# Reading a minibinder interface on a phosphoesterase, one substitution at a time

The surface covered here is mostly loop: a long, partly greasy stretch with a proline-rich end, beside a second loop that offers a tryptophan. The target is a phosphoesterase from Thermodesulfobacteriota, possibly one domain of it, and the binder is a 65-residue helical minibinder. Everything below is computed, not measured: both the structures and the verdicts on each design come from a model's view of the interface, and real binding is unknown.

Target sequence: MKKIAVLSDTHFNTLSEATALVEHLLTSCFSSVDAVIHAGDLVHPELGLLFDGLPFYSVQGNMDCSQPGVPLQRILTIESWRIGVVHGWGPKDDLEQRMLEHFAPAHLDCLIYGHSHHPICHRVGGILVVNPGSAADRRSEPWHSVALLHVGETLEAEIINIDAL

Starting binder: LLGMTVDDFYAIYEKHLPEAKGMSREEVRALGRKAFTEFFRERGLEVSEESLEWLIDQFELMFFP

Computed backbone of the complex, before any changes:
């Protein structure tokens, strides 16, 4: 069983704020995670370094500088599960449907996306769909959030309200 | 990097989506090279071959995930 931290849209005002929150998460809901997936809009490109040497898989979001070497989308294979990661683009209306249609040829088991800052965790046609929301910028959401992905004989996820930690 | 945002990339992808229908990977890569070269040329910007190849790789993946 692997536990994967999932974040997106970490629009922190300062790196100091990001550091403080990441340290808190690593001693709480992320205390035993095996890796980190970030679905884009890192804003601070050094964010991955804060995760203390854990494998860090990211994609570029709208607020990131275009950067060779960091992909716009990726498919990870973890315990034989095919996990697609993309930030998302275009209008936020029907965003989930459009991302699922985009990845249909890839036959994913899980889709992780961001962009909307709206947390999602449900299944669509057998695909586990996860948007972790934002740890930094909740917009109109009632709280800030991240996600955990539980990878083993089954593939499950949960959204975590980090304001209650 | 210089002068192309992530939103610019997706706009180029969506503009060429109808034309790319039914194309092979190699044809899509050629289409991407033409589109990105024109983007930088129209703006008077320089792009390294390495950056251009990276953009072409990303473009191909949009059609063949």
């Amino acid at each position: 069983m692997k536990k994967i931290a999932v974040l997106s849209d970490t629009h922190f005002n300062t790196l100091s704020e990001a550091t403080a929150l990441v340290e808190h998460l690593l001693t709480s809901c992320f205390s035993s995670v095996d890796a980190v997936i970030h679905a884009g809009d890192l804003v601070h490109p050094e964010l991955g370094l804060l995760f203390d040497g854990l494998p860090f898989y990211s994609v570029q979001g709208n607020m990131d500088c275009s950067q060779p070497g960091v992909p716009l989308q990726r498919i990870l294979t973890i315990e034989s599960w095919r996990i697609g990661v993309v930030h998302g683009w275009g209008p936020k209306d029907d965003l989930e449907q459009r991302m699922l249609e985009h990845f249909a040829p890839a036959h994913l088991d899980c889709l992780i996306y961001g962009h909307s800052h709206h947390p999602i965790c449900h299944r669509v046609g057998g695909i586990l769909v996860v948007n972790p929301g934002s740890a930094a910028d909740r917009r109109s959401e009632p709280w800030h959030s991240v996600a955990l992905l539980h990878v083993g004989e089954t593939l499950e996820a949960e959204i975590i309200n980090i304001d209650a930690l | 990097l210089l002068g192309m945002t992530v939103d610019d990339f997706y706009a180029i992808y969506e503009k060429h989506l109808p034309e790319a229908k039914g194309m092979s990977r190699e044809e899509v890569r050629a289409l991407g090279r033409k589109a990105f070269t024109e983007f930088f040329r129209e703006r008077g910007l320089e792009v390294s071959e390495e950056s251009l190849e990276w953009l072409i790789d990303q473009f191909e993946l949009m059609f063949f995930p």

In the starting design, helix 1 of the binder sets V6 against the target's G61, N62 and L72, F9 against L72, and Y10 against W89. D7 hydrogen-bonds to N62 and E14 to W89. From helix 3, W54 covers Q67 and P68, Q58 hydrogen-bonds to the backbone of L72, and M62 reaches W89 and H102. This is the first baseline. Each design below changes two binder residues of the current baseline.

## V6→Y with S51→Y

This design scores far below the baseline, which stays as it is. V6 is a small nonpolar contact in helix 1, against the target's G61, N62 and L72, while S51 in helix 3 only grazes P68. With both tyrosines in place, the model no longer settles on a way to dock the binder, so there are no new contacts to read. Two bulky rings arriving together may be hard to fit, but the pair can't be separated here.

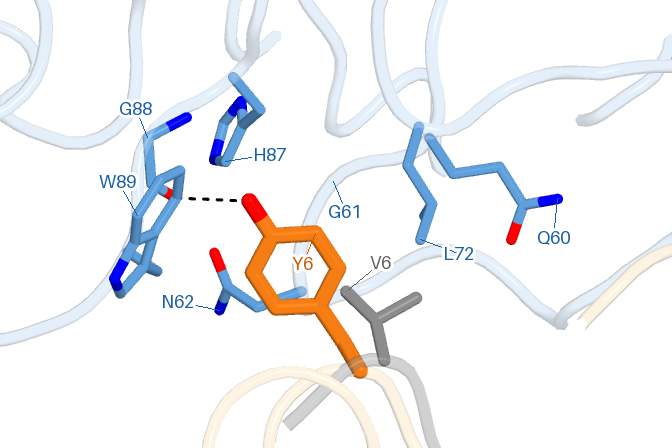
Close-up of V6→Y near the target's Q60, G61, N62, L72, H87, G88 and W89, with the old side chain gray, the new one orange and the target's residues blue. Throughout, dashed lines are the polar contacts of just the one model drawn; only those that persist from model to model count as bonds in the text.

## L1→M with P65→S

The prediction puts this design about level with the baseline, and it is not carried forward. Both positions are in loops at the binder's ends. M1 touches the target's C65 and S66 as lightly as L1 touches S66 and Q67. S65 keeps only a slight contact with Q73, where P65 also brushes H102 and F103. Contacts this light plausibly leave little to win or lose.

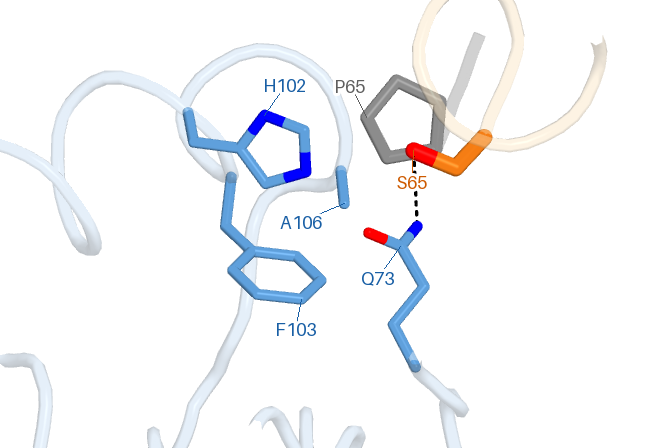
Close-up of P65→S with the target's Q73, H102, F103 and A106.

## V6→D with Y13→H

By the model, this design is far less likely to bind, and the baseline stands. V6 touches G61, N62 and L72 of the target; Y13, further along helix 1, lies lightly against W89 and H102. The docked arrangement is lost with D6 and H13. A negative charge is a poor replacement for a nonpolar side chain beside L72, which may be part of the reason, though H13 could contribute as well.

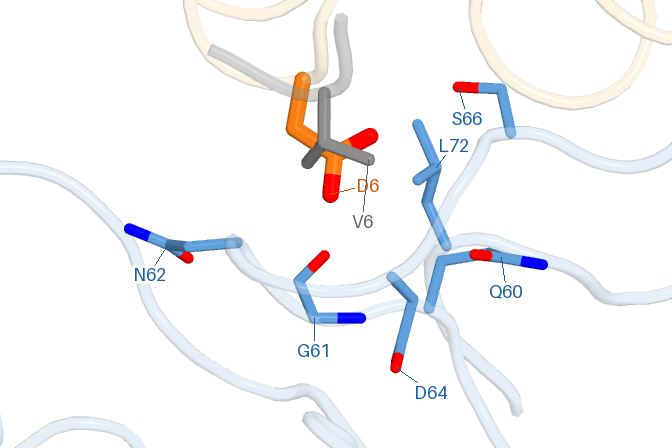
Close-up of V6→D with the target's Q60, G61, N62, D64, S66 and L72.

## L1→M with L61→F

This design comes out ahead in the prediction and becomes the new baseline. In helix 3, L61 makes only slight contact with the target's Q73, whereas F61 lies firmly against Q73 and I75. M1 now sits against C65. Nearby, L2 gains contact with S66 and P68, and Q58 with P71. The larger aromatic ring at 61 probably helps by covering more nonpolar surface, but the two substitutions are not tested apart.

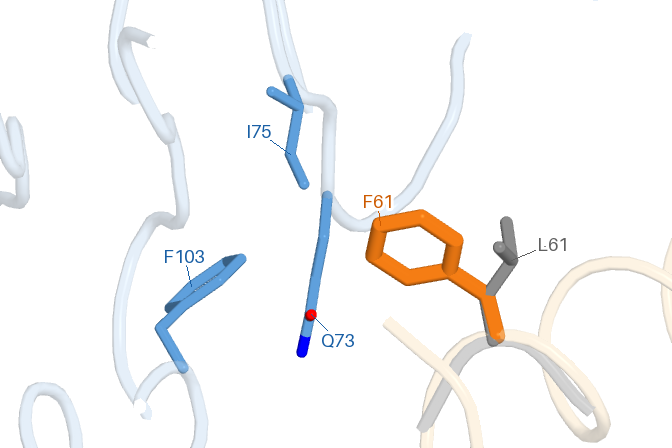
Close-up of L61→F with the target's Q73, I75 and F103.

## F9→L with M62→Q

The result is a far poorer predicted binder, so the baseline is unchanged. F9 in helix 1 rests on the target's L72, and M62 in helix 3 covers W89 and H102. With L9 and Q62 the model finds no dependable placement. L9 is still nonpolar but loses the aromatic ring, while Q62 puts a polar group where a greasy one sat; either loss could matter.

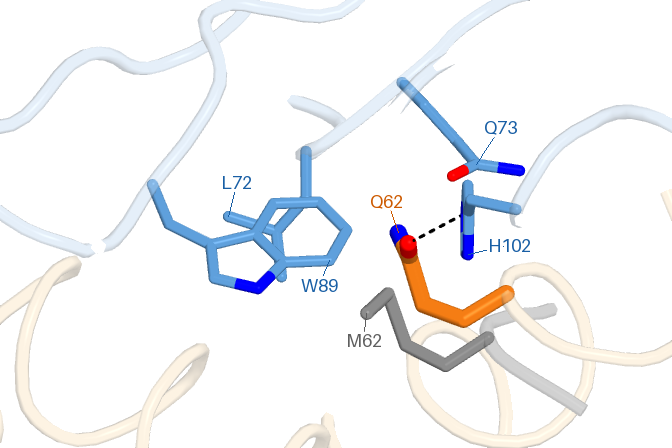
Close-up of M62→Q with the target's L72, Q73, W89 and H102.

## V6→Y with Y10→F

This one scores above the baseline and replaces it. Y6 now reaches Q60, G61, N62, L72, H87, G88 and W89 of the target and hydrogen-bonds to the backbone of G88, far more than V6 managed. F10, which lacks tyrosine's hydroxyl, keeps W89 and adds L72. M62 also gains Q73, and the backbone of F61 hydrogen-bonds to Q73, while L2 lets go of P68 and Q58 of P71. A side chain both aromatic and polar seems to suit position 6. The same V6→Y fell far short beside S51→Y, so its partner or the altered background matters.

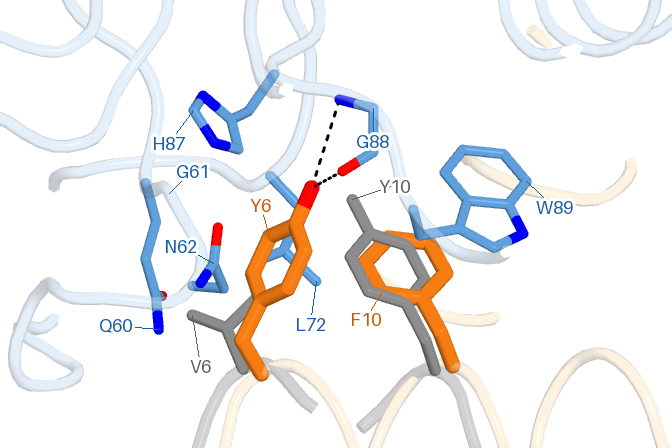
Close-up of V6→Y and Y10→F with the target's Q60, G61, N62, L72, H87, G88 and W89.

## Y6→N with Q58→V

Here the prediction falls far behind the baseline, which is kept. Y6 holds its broad patch around L72, G88 and W89 of the target, and Q58 in helix 3 touches L72 while hydrogen-bonding to its backbone. Neither contact survives in a form the model trusts. N6 is much smaller than tyrosine and V58 cannot make a side-chain hydrogen bond, so both changes are suspects.

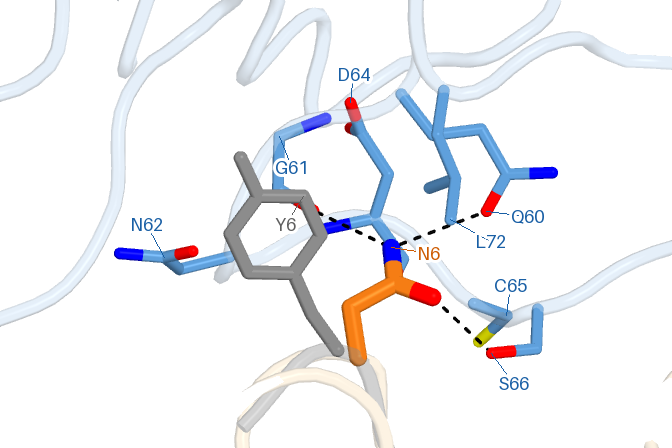
Close-up of Y6→N with the target's Q60, G61, N62, D64, C65, S66 and L72.

## L2→K with Y6→T

The design ranks below the baseline, which does not change. This time the binder stays docked. T6 keeps only G61 and L72 of the seven target residues that Y6 touches, and loses the hydrogen bond to G88. In the N-terminal loop, L2 rests on S66, but K2 finds no lasting partner. Smaller size at 6 and a charge in place of a nonpolar side chain at 2 are both plausible costs.

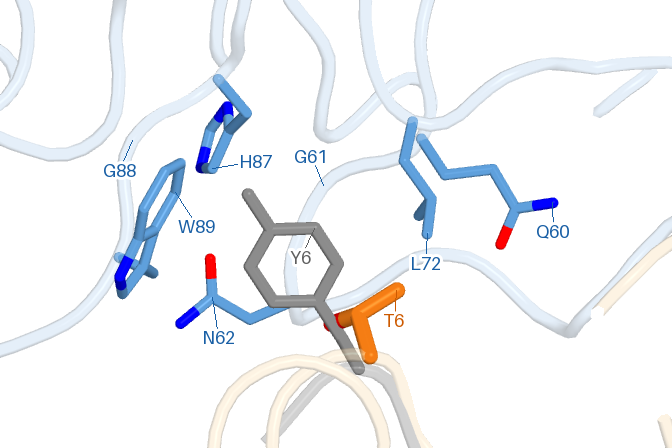
Close-up of Y6→T with the target's Q60, G61, N62, L72, H87, G88 and W89.

## Y13→F with Q58→D

By the model's reckoning this is a much weaker candidate, and the baseline remains. F13 stays against the target's W89 just as Y13 does. D58 still touches L72 but no longer hydrogen-bonds to its backbone. L2 also loses S66, and F61 loses I75. The missing hydrogen bond, along with the new negative charge, is the likelier cause, although the lost hydroxyl at 13 is not ruled out.

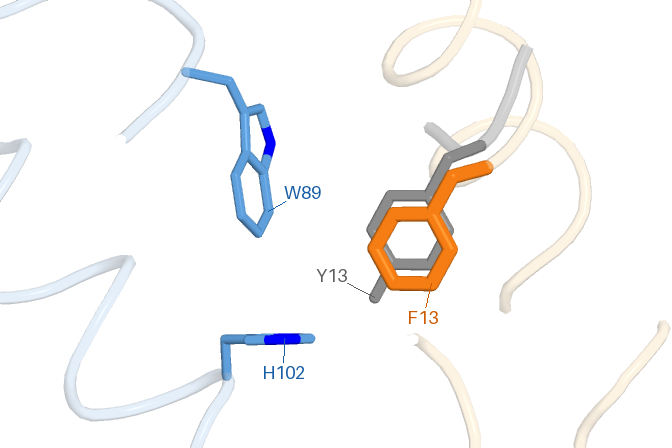
Close-up of Y13→F with the target's W89 and H102.

## Y6→N with F9→I

This pair is less likely to bind than the baseline, by the model, so it is set aside. N6 builds a different, polar network: hydrogen bonds to the target's Q60 and S66 and to the backbone of G61 and D64. It gives up H87, G88 and W89, however. I9 still touches L72, and M62 loses Q73 and H102. More hydrogen bonds apparently don't make up for the lost aromatic surface. Since N6 stays docked here, it may not be the sole cause of the collapse seen beside V58.

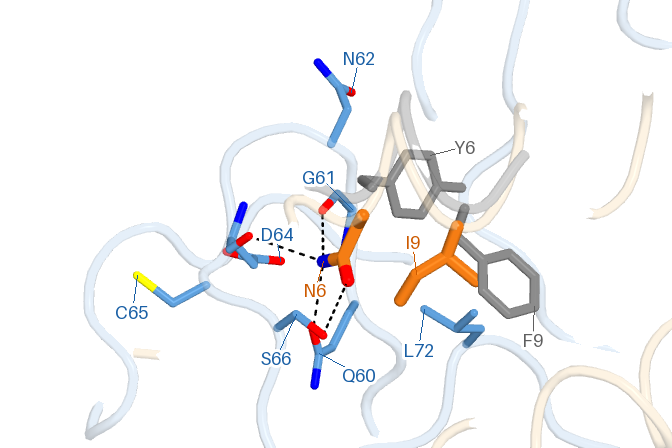
Close-up of Y6→N and F9→I with the target's Q60, G61, N62, D64, C65, S66 and L72.

## E14→S with Q58→A

This design lands far below the baseline, which is retained. E14, in helix 1, hydrogen-bonds to the target's W89; Q58 hydrogen-bonds to the backbone of L72. Afterward there is no reliable docking to inspect. S14 is shorter and uncharged, and A58 has no polar side-chain group, so the design probably suffers from losing one or both hydrogen bonds.

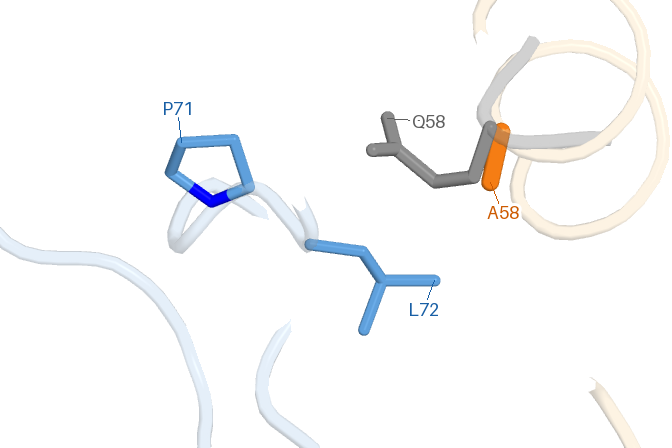
Close-up of Q58→A with the target's P71 and L72.

## D7→S with M62→N

The computed outcome is much worse than the baseline, and nothing is carried over. D7 has only a light touch on the target's N62, and S7 has no steady contact. N62 of the binder hydrogen-bonds to Q73 and still meets H102, but it no longer covers W89 as M62 does. Exchanging a long nonpolar side chain for a short polar one is a likely part of the cost, though S7 changes at the same time.

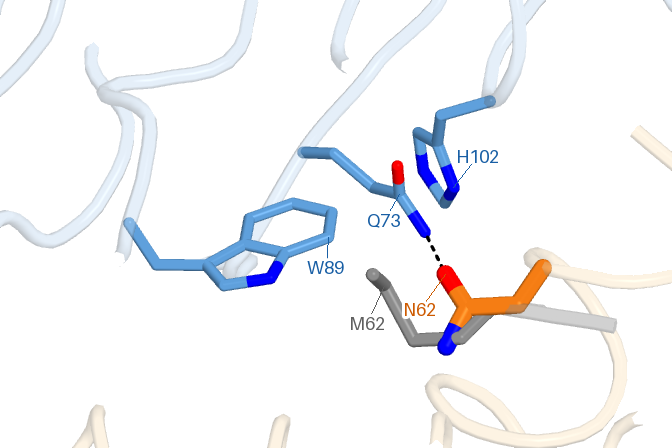
Close-up of M62→N with the target's Q73, W89 and H102.

## Y6→L with E14→W

Again the design is a far poorer predicted binder, and the baseline holds. Y6 supplies its wide aromatic contact and the hydrogen bond to the backbone of G88, while E14 hydrogen-bonds to W89 of the target. With L6 and W14 the model can't place the binder with any certainty. L6 is nonpolar but cannot hydrogen-bond through its side chain, and W14 swaps a charged group for a bulky ring; both may hurt.

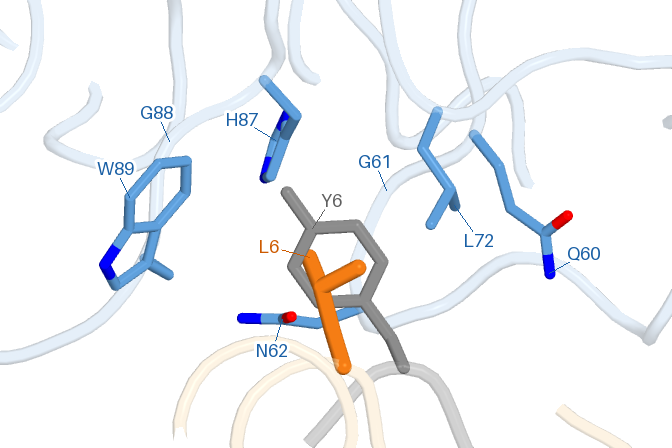
Close-up of Y6→L with the target's Q60, G61, N62, L72, H87, G88 and W89.

## F10→M with W54→Q

This substitution pair trails the baseline by a wide margin and is dropped. M10 touches the same target residues as F10, L72 and W89. In helix 3, W54 covers P68, but Q54 makes no steady contact at all. The loss of a large aromatic side chain at 54 is therefore the more visible damage, though the missing ring at 10 may also count.

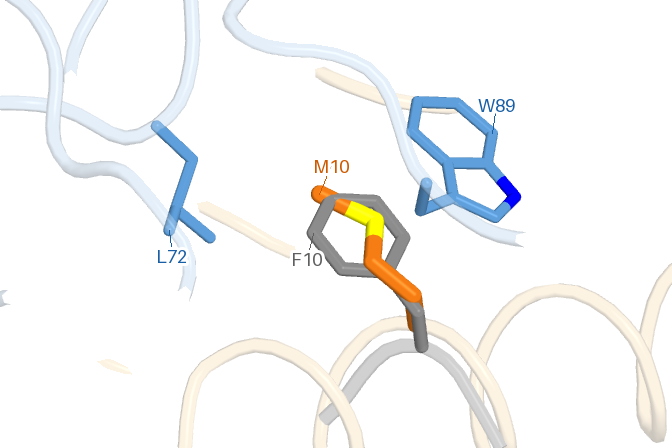
Close-up of F10→M with the target's L72 and W89.

## F9→H with F10→H

The model places this design behind the baseline, which is kept. H9 still touches the target's L72 and adds a hydrogen bond to S66. H10 holds W89 but loses L72, and L2 comes away from S66. Histidine is aromatic but more polar than phenylalanine, which probably suits the nonpolar L72 less well.

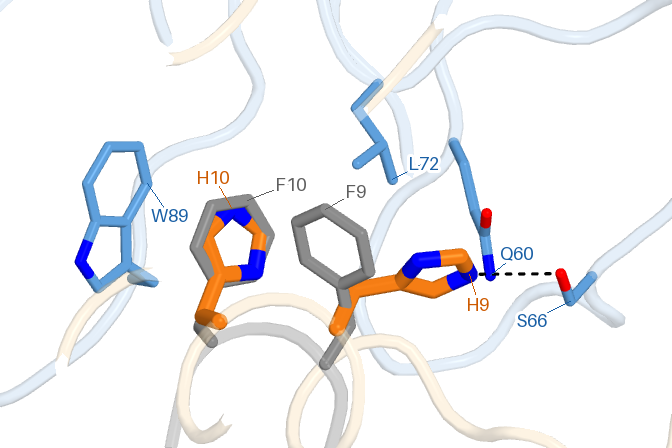
Close-up of F9→H and F10→H with the target's Q60, S66, L72 and W89.

## M4→I with D7→E

The prediction favors this design over the baseline, and both substitutions are carried forward. The direct changes are small: I4, in the N-terminal loop, now grazes the target's S66, and E7 touches N62 as lightly as D7, with its negative charge preserved. The clearer gains are at L2, which recovers P68 and forms a backbone-to-backbone hydrogen bond with S66. Why these substitutions would bring that about is not evident from the contacts.

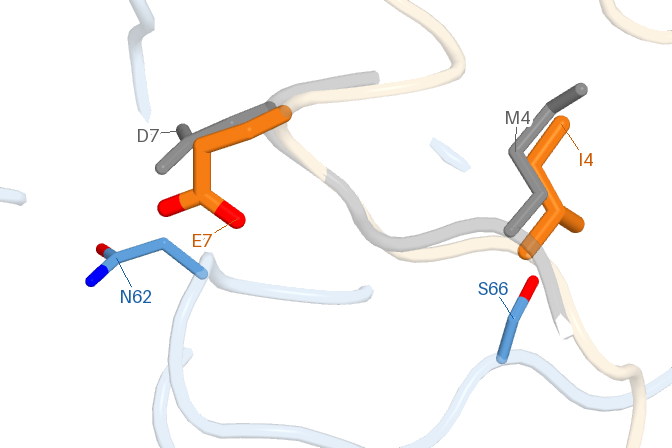
Close-up of M4→I and D7→E with the target's N62 and S66.

## L2→K with R43→K

This design scores below the baseline, which stays in place. L2 rests on the target's S66 and P68 and shares the backbone hydrogen bond with S66; K2 loses all of it. R43, in helix 2, has no steady target contact before or after, and K43 keeps the positive charge. The trouble therefore probably lies at position 2, where a charged side chain replaces a nonpolar one.

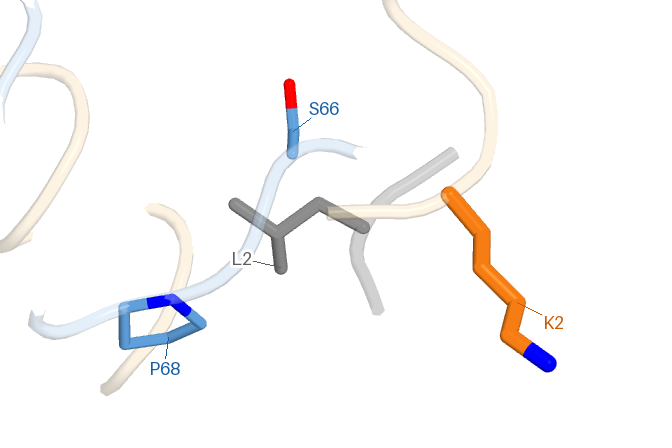
Close-up of L2→K with the target's S66 and P68.

## The best design overall

The best design is the baseline set by M4→I with D7→E. It also carries L1→M, V6→Y, Y10→F and L61→F, and it is predicted to be far better than the starting design, with a confidently modelled interface.

Final binder: MLGITYEDFFAIYEKHLPEAKGMSREEVRALGRKAFTEFFRERGLEVSEESLEWLIDQFEFMFFP

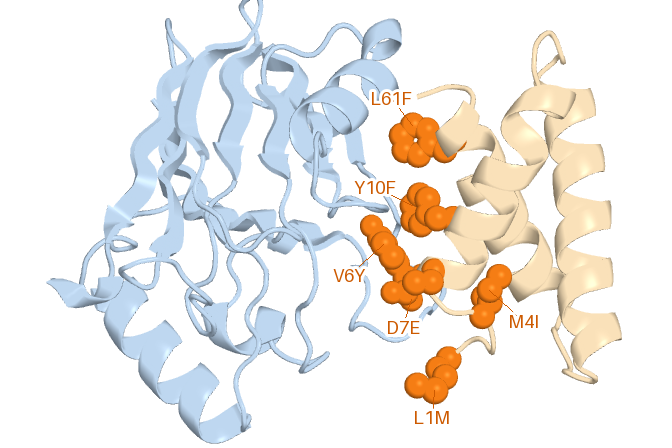
The whole final complex, with the target pale blue, the binder pale orange and the side chains that differ from the start shown as orange spheres.

## What this target wants from a binder

The predictions favor a mostly nonpolar, aromatic-rich face with a few well-placed hydrogen bonds. Position 6 is the broadest contact: tyrosine spans the target's Q60 to N62, L72 and H87 to W89, and every replacement tried on that tyrosine (N, T, L) comes out behind, always with a partner change. Positions 9 and 10 favor phenylalanine against L72 and W89. F61 suits Q73 and I75, and M62 suits Q73, W89 and H102, where polar Q and N both sit in much weaker designs. W54 appears useful over Q67 and P68.

Among the polar positions, Q58 looks worth keeping for its hydrogen bond to the backbone of L72, since V, D and A all appear in designs that fall far behind. E14, bonded to W89, shows the same pattern with S and W. At position 2, a nonpolar leucine is favored near S66 and P68; lysine loses that contact both times.

What to avoid, then, is charge at positions 2 and 6, small or purely polar side chains in place of the large nonpolar ones, and the loss of the hydrogen bonds from 14 and 58. Because substitutions came in pairs, most of these are leanings, not isolated effects.